Substitutions in a minibinder against an Acinetobacter gerneri CheW-like protein

The starting design is a helical minibinder of 69 residues, modelled against a CheW-like domain-containing protein from Acinetobacter gerneri. Nothing here rests on a binding measurement, and every structure and outcome is computed.

Target sequence: MNNLIFNQNDHHELQHLITASSGLVDAYMIECFENIPMLLPQNIILSAIDCETDAKLIYWHDQPLAVYPIHHPNRKKGVALVIEAENQSDRFVLLCDAMPKAVRIRISELVDDLEQELSPHIYQVVRFMEQLYQIPDLDTIQAIAQKSKIPA

Starting design: VDEEFLEIIVRLVRKGDRGAQYFLMRALPGPALEEFAEYLEEAIEEVRDDPEARRQARALLEKVRRRLQ

Predicted structure:
């Protein structure tokens, strides 16, 4: 189904996304170099593209997208994850080592880990099933990526 | 407003788990985000006896409304 198409006949969109009986959300775990892996909802990742890690722009549907690298600095090949944004012009790429891993999470069990220092690009560190994940501050990451996109 | 889902949202707010709140907000497309705002408005009434939860719910609602603009 097209993720961008609004279902005119279904006003219970929220209930469909957070399965009615369980509060489950489909997510991706994304490994980050020298950092806690990211946790992102699956539906905001629009595409995964094999690419060279030195790419400063990735074209997707004729749109040049800024790149935010999270891959190991010595890797030469990686995966570009196209990240949804509020405006299509604000879409950007997380450039990763590998394809993300699917994880199904229960919202009620996603608990803040208050013992971690937060950098500006991390909204919050959380724990789920004894594993730590970072919830990235996507607005901050987008802004950083857009500044690096400018050859100017 | 579905009472069962309102209970989920109220509990989310009472627990104070900012990461779960942000994660959920970012997972929701426009129509669902509009519904989420409606649930948050109701949750503010449900948690009026808990000043911290109410403040958090208002802060989250503000973030949701900015994304809907």
């Amino acid at each position: 189904m097209n993720n961008l198409i609004f279902n005119q006949n279904d006003h219970h969109e929220l209930q469909h996304l957070i399965t009615a009986s369980s509060g489950l959300v489909d997510a991706y775990m994304i490994e980050c170099f020298e950092n806690i892996p990211m946790l992102l909802p699956q539906n905001i990742i629009l595409s995964a593209i094999d690419c060279e890690t030195d790419a400063k722009l990735i074209y997707w549907h004729d749109q040049p997208l800024a790149v935010y690298p999270i891959h190991h600095p010595n890797r030469k090949k990686g995966v570009a994850l196209v990240i949804e944004a509020e405006n299509q012009s604000d879409r950007f790429v997380l450039l990763c080592d590998a394809m993300p891993k699917a994880v199904r999470i229960r919202i009620s069990e996603l608990v803040d880990d208050l013992e971690q220092e937060l950098s500006p690009h991390i909204y919050q560190v959380v724990r789920f099933m004894e594993q730590l994940y970072q919830i990235p501050d996507l607005d901050t990451i987008q802004a950083i990526a857009q500044k690096s996109k400018i050859p100017a | 407003v579905d009472e069962e889902f309102l209970e989920i949202i109220v509990r989310l707010v009472r627990k104070g788990d900012r990461g779960a709140q942000y994660f959920l907000m970012r997972a929701l497309p426009g129509p669902a985000l509009e519904e989420f705002a409606e649930y948050l408005e109701e949750a503010i009434e449900e948690v009026r006896d808990d000043p911290e939860a109410r403040r958090q719910a208002r802060a989250l609602l503000e973030k949701v409304r900015r994304r809907l603009q």

The binder lays its second helix across a largely nonpolar surface, with Phe23 among target Val25, Ala27, Leu39, Leu40, Pro41, Ile105, Ile107, Leu110 and Ile135. The backbone of binder Arg18 and Gly19 hydrogen-bonds to target Asp112, and binder Arg26 forms a salt bridge with target Asp139. The first and third helices meet the target's stretch from His12 to Ile18. Each design is made from the current lead, initially this one, and compared with it.

D17P replaces a loop aspartate that packs on target Val111 and hydrogen-bonds to the backbone of target Asp112, close to that residue's like charge. The design is expected to be a weaker binder. Proline only grazes target Leu110 and Asp112. Its ring restricts the backbone and removes the amide hydrogen, which may suit this loop poorly.

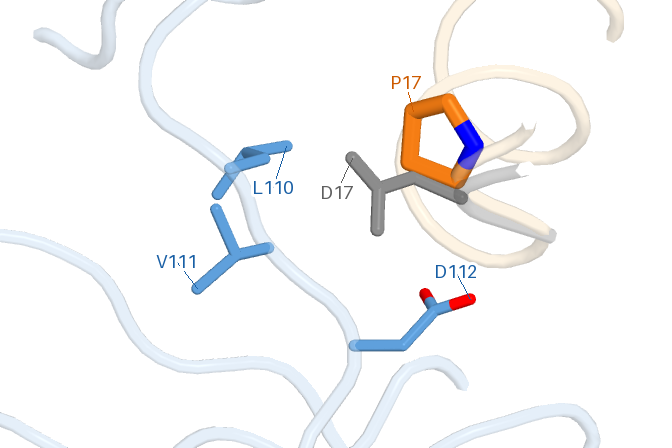
D17P beside target Leu110, Val111 and Asp112, with the old side chain gray, the new one orange and target residues blue, as in every close-up. These views use one predicted model apiece and draw its polar contacts as dashes; the text goes by what most predictions agree on, which may be fewer bonds.

The next design combines D17S, F23D and L28D, changing the same aspartate, the phenylalanine on the nonpolar surface and a leucine resting on target Leu14 and Leu17. A much weaker binder is expected. No reliable pose emerges. Placing carboxylates against hydrocarbon side chains is a plausible cause, though the substitutions cannot be separated.

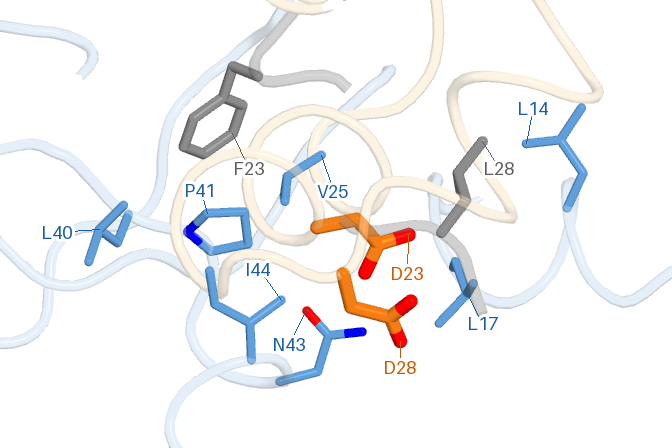
F23D and L28D overlaid on the earlier design's pose, with target Leu14, Leu17, Val25 and Pro41.

L24I, A32V and E35Q alter a leucine on target Ile18, an alanine on target Glu13 and Leu14, and a glutamate that hydrogen-bonds to the target backbone from His12 to Leu14. Together they are expected to give a weaker binder. The pose shifts, bringing the isoleucine to target Ile107 and the valine to target Leu17, while the glutamine finds no lasting partner. A carboxylate is well suited to accepting bonds from backbone amides, so its loss may contribute.

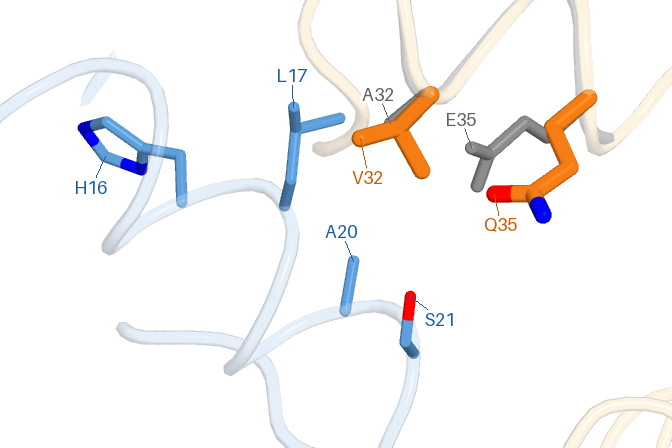
A32V and E35Q near target Leu17 and Ala20, with the old binder overlaid on the new pose.

F5Y and A20K, made with F23L, change a ring lying on target Gln15 and Ile18, an alanine against target Leu110, and the central phenylalanine. This design is expected to be a weaker binder. In a shifted pose, the tyrosine keeps only target Gln15, the lysine lies on target Ile107 and Leu110, and the leucine reaches those residues and Pro41. A long, charged side chain in place of the alanine may displace the helix, but its effect is not isolated.

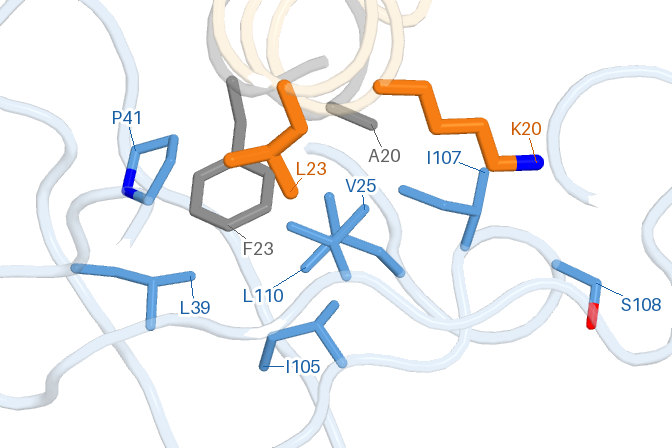
F23L and A20K with target Pro41, Ile107 and Leu110.

In the design carrying D2N, R18M and F36I, the original aspartate only brushes target Gln15, the arginine packs on target Tyr123 and hydrogen-bonds to Gln124, and the phenylalanine rests on target Leu14. The expectation is a much weaker binder. The binder moves, with asparagine skimming target Ser21, methionine retaining just the backbone bond to target Asp112, and isoleucine making no steady contact. Lost aromatic packing at position 36 is one possible cause.

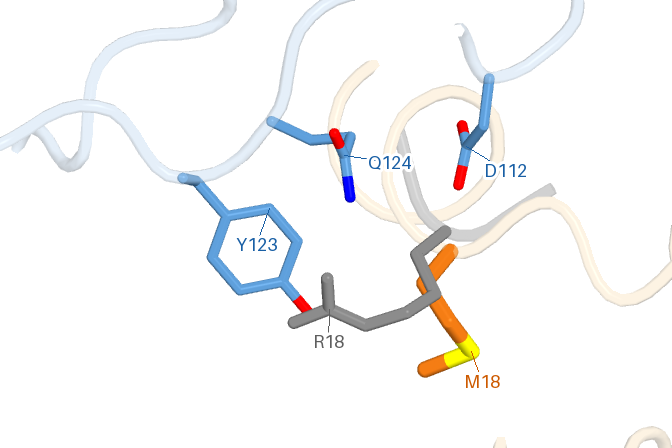
R18M with target Asp112, Tyr123 and Gln124.

D17Q, F23L and L28A revisit the binder's contacts with target Val111 and Asp112, the nonpolar surface, and target Leu14 and Leu17, respectively. Predicted binding is about unchanged. Glutamine preserves the aspartate's contacts without its charge, leucine packs on target Leu39, Leu40 and Pro41, and alanine loses touch with the target. Smaller nonpolar residues thus seem tolerable at 23 and 28, although relief of charge repulsion could mask a cost. The lead is retained.

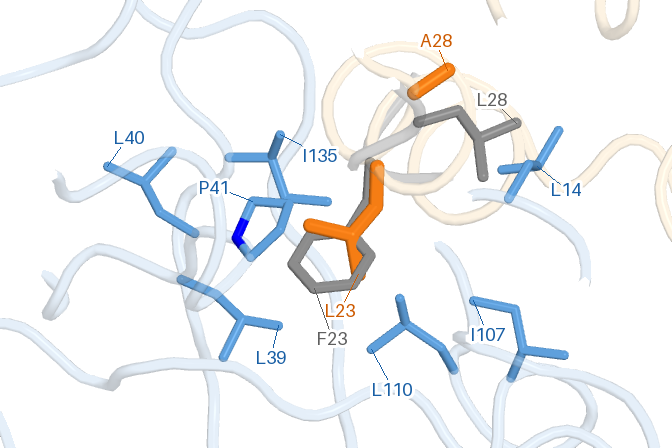
F23L and L28A with target Leu14, Leu39, Leu40 and Pro41.

F5V, R18W and Q69R replace the ring on target Gln15 and Ile18, the arginine at target Tyr123 and Gln124, and a terminal glutamine with no steady contact. The result is expected to be a weaker binder. Valine keeps the ring's partners and adds target Leu14, tryptophan retains target Tyr123 and Asp112 but not Gln124, and the new arginine stays free. Binder Lys15 and Leu28 lose contacts with target Ser108 and Leu17, but no clear cause stands out.

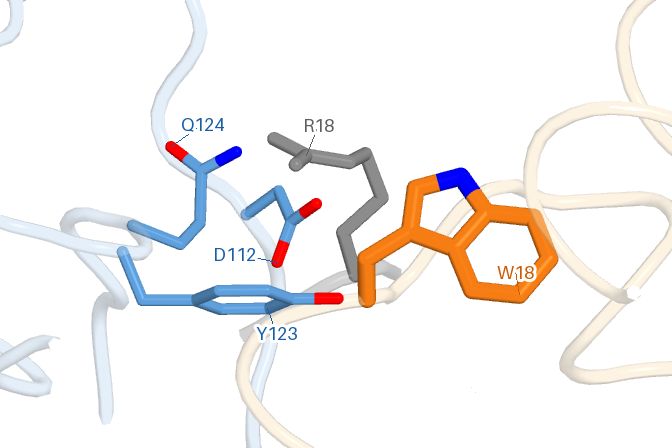
R18W with target Asp112, Tyr123 and Gln124.

P29E changes a loop proline in marginal contact with target Leu17. The design is expected to be neither a stronger nor a weaker binder. Glutamate hydrogen-bonds to target Asn43 while the backbone of binder Ala27 stops doing so, which may amount to an even trade.

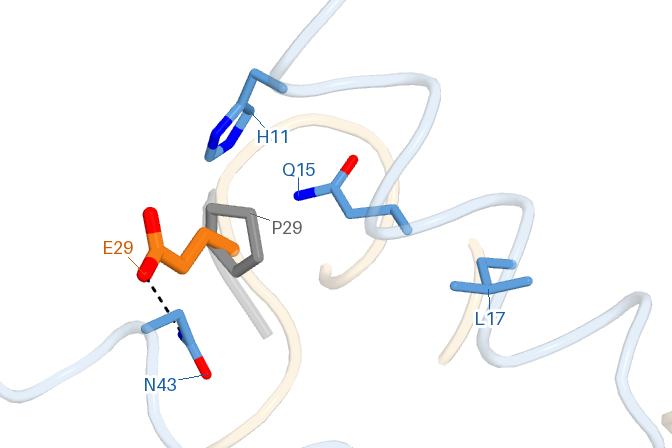
P29E with target Leu17 and Asn43.

A32V, now alone, enlarges the alanine on target Glu13 and Leu14. An essentially equivalent binder is expected, and the lead stays. Valine packs on target Leu14 only. This tolerance suggests that the earlier design containing A32V suffered from L24I, E35Q or the combination.

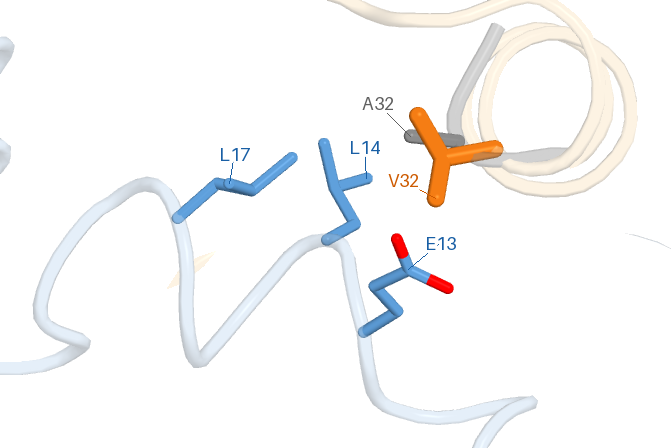
A32V with target Glu13, Leu14 and Leu17.

A27M lengthens an alanine that packs on target Pro41 and hydrogen-bonds through its backbone to target Asn43. This design is expected to be a stronger binder and becomes the current lead. Methionine keeps both contacts and extends to target Ala20 and Val25. Its flexible, nonpolar side chain probably fills space that alanine leaves open.

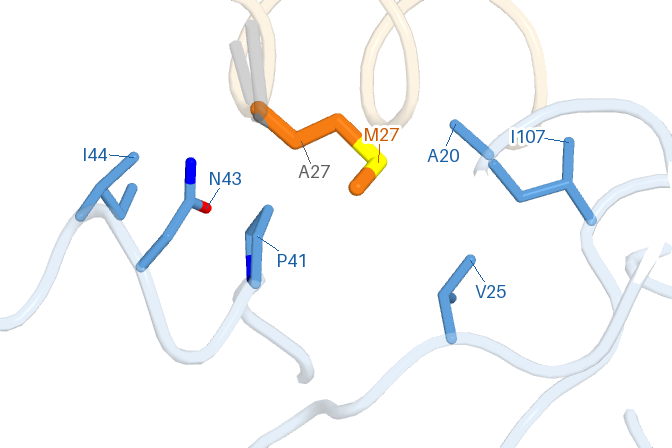
A27M with target Ala20, Val25, Pro41 and Asn43.

A20M makes the same exchange at the binder alanine facing target Leu110. Here a much weaker binder is expected. Methionine still touches target Leu110 and its backbone bonds to target Gln124, but the pose shifts and binder Lys15 and Asp17 lose contacts with target Ser108 and Val111. As with lysine earlier, there seems to be too little room for a long side chain.

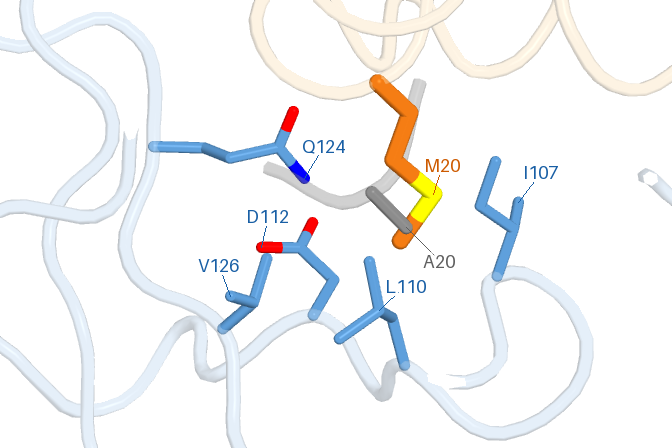
A20M with target Leu110, Asp112 and Gln124.

Y22R replaces a tyrosine that packs on target Tyr123, Ile135 and Asp137 and hydrogen-bonds to the backbone of target Leu138. The design is expected to be a far weaker binder. Arginine scarcely reaches target Tyr123, and the binder repositions. The likely problem is that this side chain fails to take over the packing on target Tyr123 and Ile135.

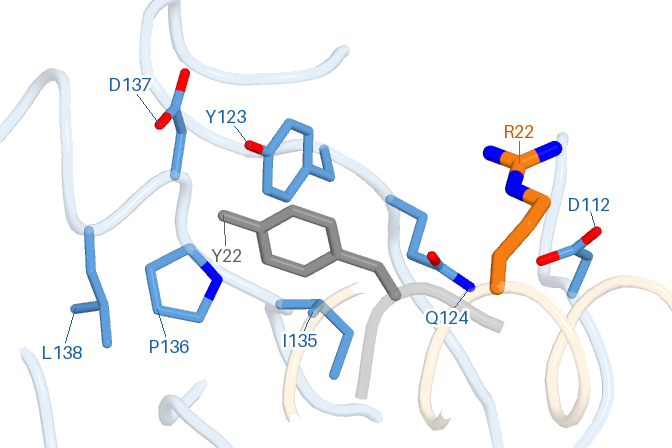
Y22R with target Tyr123, Ile135, Asp137 and Leu138.

F5Y, I8V and L12K all fall in the first helix, where, in the current lead, the phenylalanine packs on target Leu17 and Ile18, the isoleucine grazes target Ser21, and the leucine has no steady partner. They are expected to yield a much weaker binder. In the altered pose, valine and lysine pack on target Ile107 and Ser108, and lysine hydrogen-bonds to the nearby target backbone, but tyrosine only skims target Ala20. The new contacts apparently do not compensate for the disturbed packing.

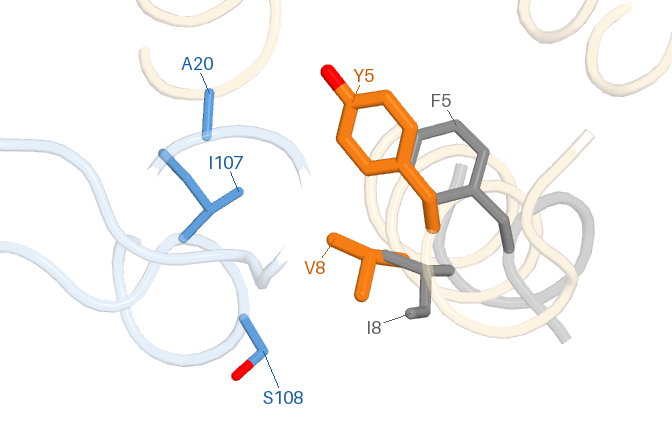
F5Y and I8V near target Ala20, Ile107 and Ser108, with the old binder overlaid on the new pose.

F36H exchanges the ring now resting on target Leu17 for a smaller, polar one. A much weaker binder is expected from this single substitution. The complex cannot be placed with confidence. Histidine may be a poor partner for the leucine, or may unsettle the binder's own helical packing.

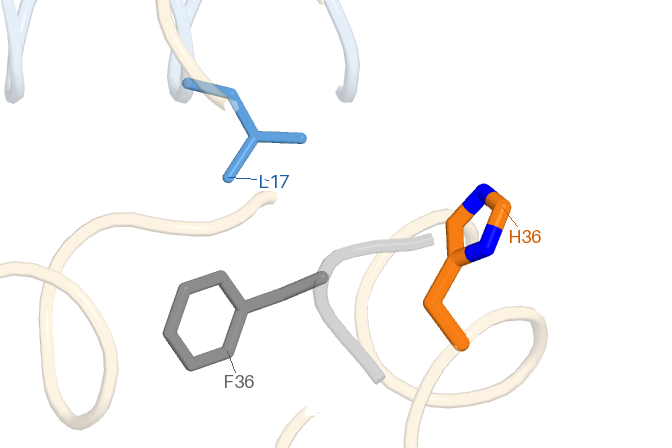
F36H overlaid on the earlier design's pose, beside target Leu17.

Y22A, M27H and L33H change the tyrosine at target Tyr123 and Ile135, the methionine at target Ala20, Val25 and Pro41, and a leucine just touching target Glu86. The combination is expected to be a weaker binder. Alanine keeps only target Tyr123, His27 loses target Ala20, and His33 has no steady contact. The pose shifts and the salt bridge to target Asp139 opens, so reduced packing and lost charge pairing may both contribute.

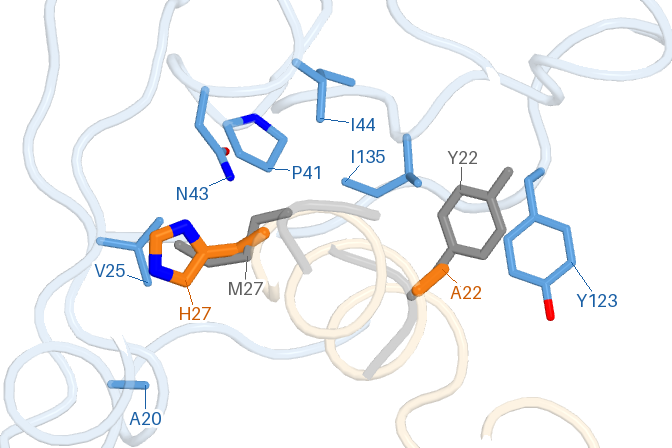
M27H and Y22A with target Val25, Pro41, Tyr123 and Ile135.

F23Y, R26H and L28R alter the central phenylalanine, the arginine at target Leu138 and Asp139, and the leucine on target Leu17. The design is expected to be a far weaker binder. With the binder displaced, tyrosine hydrogen-bonds to the backbone of target Asp26, histidine keeps target Leu138 without the salt bridge, and the new arginine packs on target Asn43 and pairs with Glu84. These polar gains seem not to repay the lost contacts.

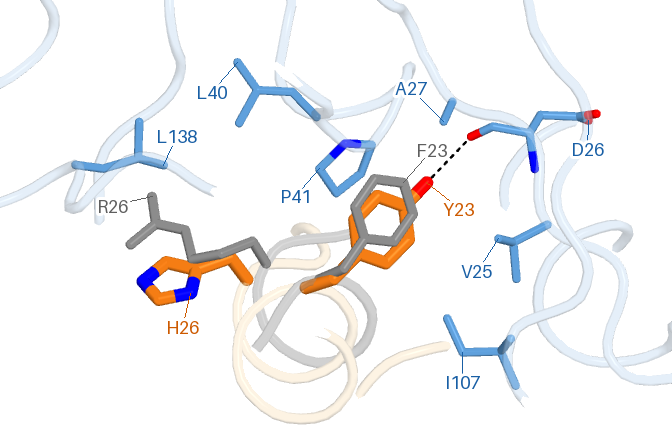
F23Y and R26H with target Asp26, Pro41, Ile107 and Leu138.

I8Q, D17H and L24Y replace the isoleucine near target Ser21, the aspartate at target Val111 and Asp112, and a leucine now packed on target Ala20 and Ile107. Again the expectation is a much weaker binder. The pose changes, leaving glutamine and histidine with glancing contacts and tyrosine on target Ile107 alone. The bulkier ring may crowd the interface, though it is not tested separately.

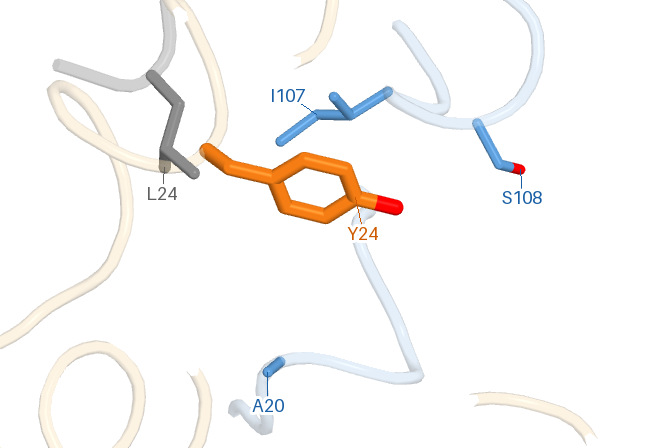
L24Y with target Ala20, Ile107 and Ser108.

D17L, R18Q and Y22K change the aspartate beside target Asp112, the arginine lying on target Tyr123 and Gln124, and the tyrosine on target Tyr123, Ile135 and Asp137. This design is expected to be a stronger binder and becomes the current lead. In a shifted pose, leucine packs on target Ser108, glutamine keeps the backbone bond to target Asp112, and lysine packs on target Tyr123 and Ile135, as arginine at 22 did not. Removing the like-charge pair may help, but no substitution can be credited alone. The old side-chain hydrogen bonds are evidently dispensable in this combination.

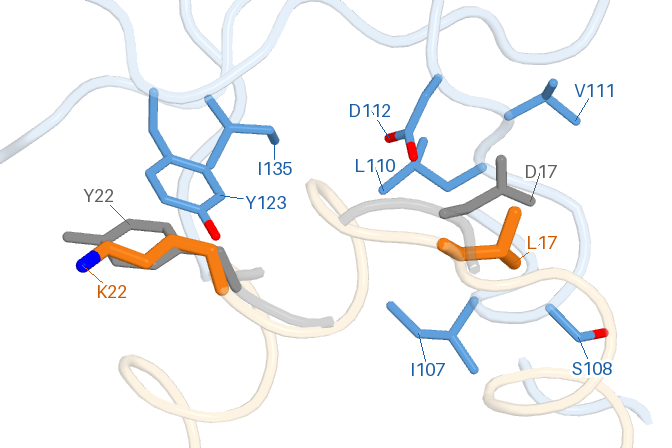
Y22K and D17L with target Ser108, Asp112, Tyr123 and Ile135.

That design is the best overall, carrying D17L, R18Q, Y22K and A27M. It has a confidently modelled interface and is expected to be a much stronger binder than the starting design.

Final design: VDEEFLEIIVRLVRKGLQGAQKFLMRMLPGPALEEFAEYLEEAIEEVRDDPEARRQARALLEKVRRRLQ

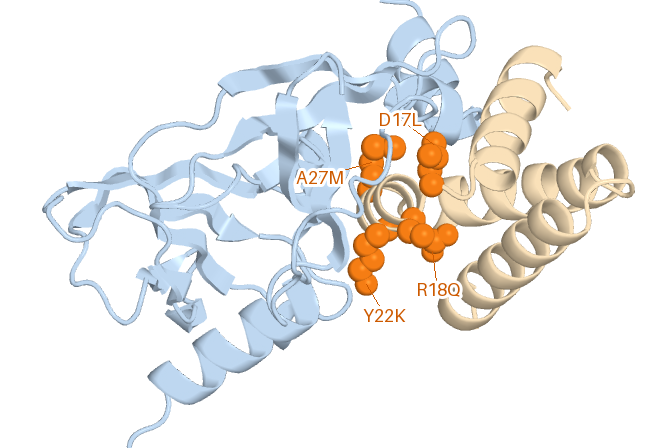
The final complex, with the target pale blue, the binder pale orange and side chains that differ from the start as orange spheres.

The predictions favor a nonpolar face on the binder's second helix: phenylalanine at 23, or possibly leucine, methionine at 27 reaching target Val25 and Pro41, and a small alanine at 20. Position 22 appears to need a side chain that packs on target Tyr123 and Ile135, as tyrosine does and lysine does alongside Leu17 and Gln18 in the binder. The favored designs also keep phenylalanines at 5 and 36, Arg26 paired with target Asp139, Glu35 bonded to the target backbone, and backbone bonds to target Asp112 and Asn43. The clearest substitutions to avoid are proline at 17, methionine at 20, arginine at 22 and histidine at 36. Evidence from combined substitutions also argues against acidic residues on the nonpolar face and against trading established packing for new polar contacts.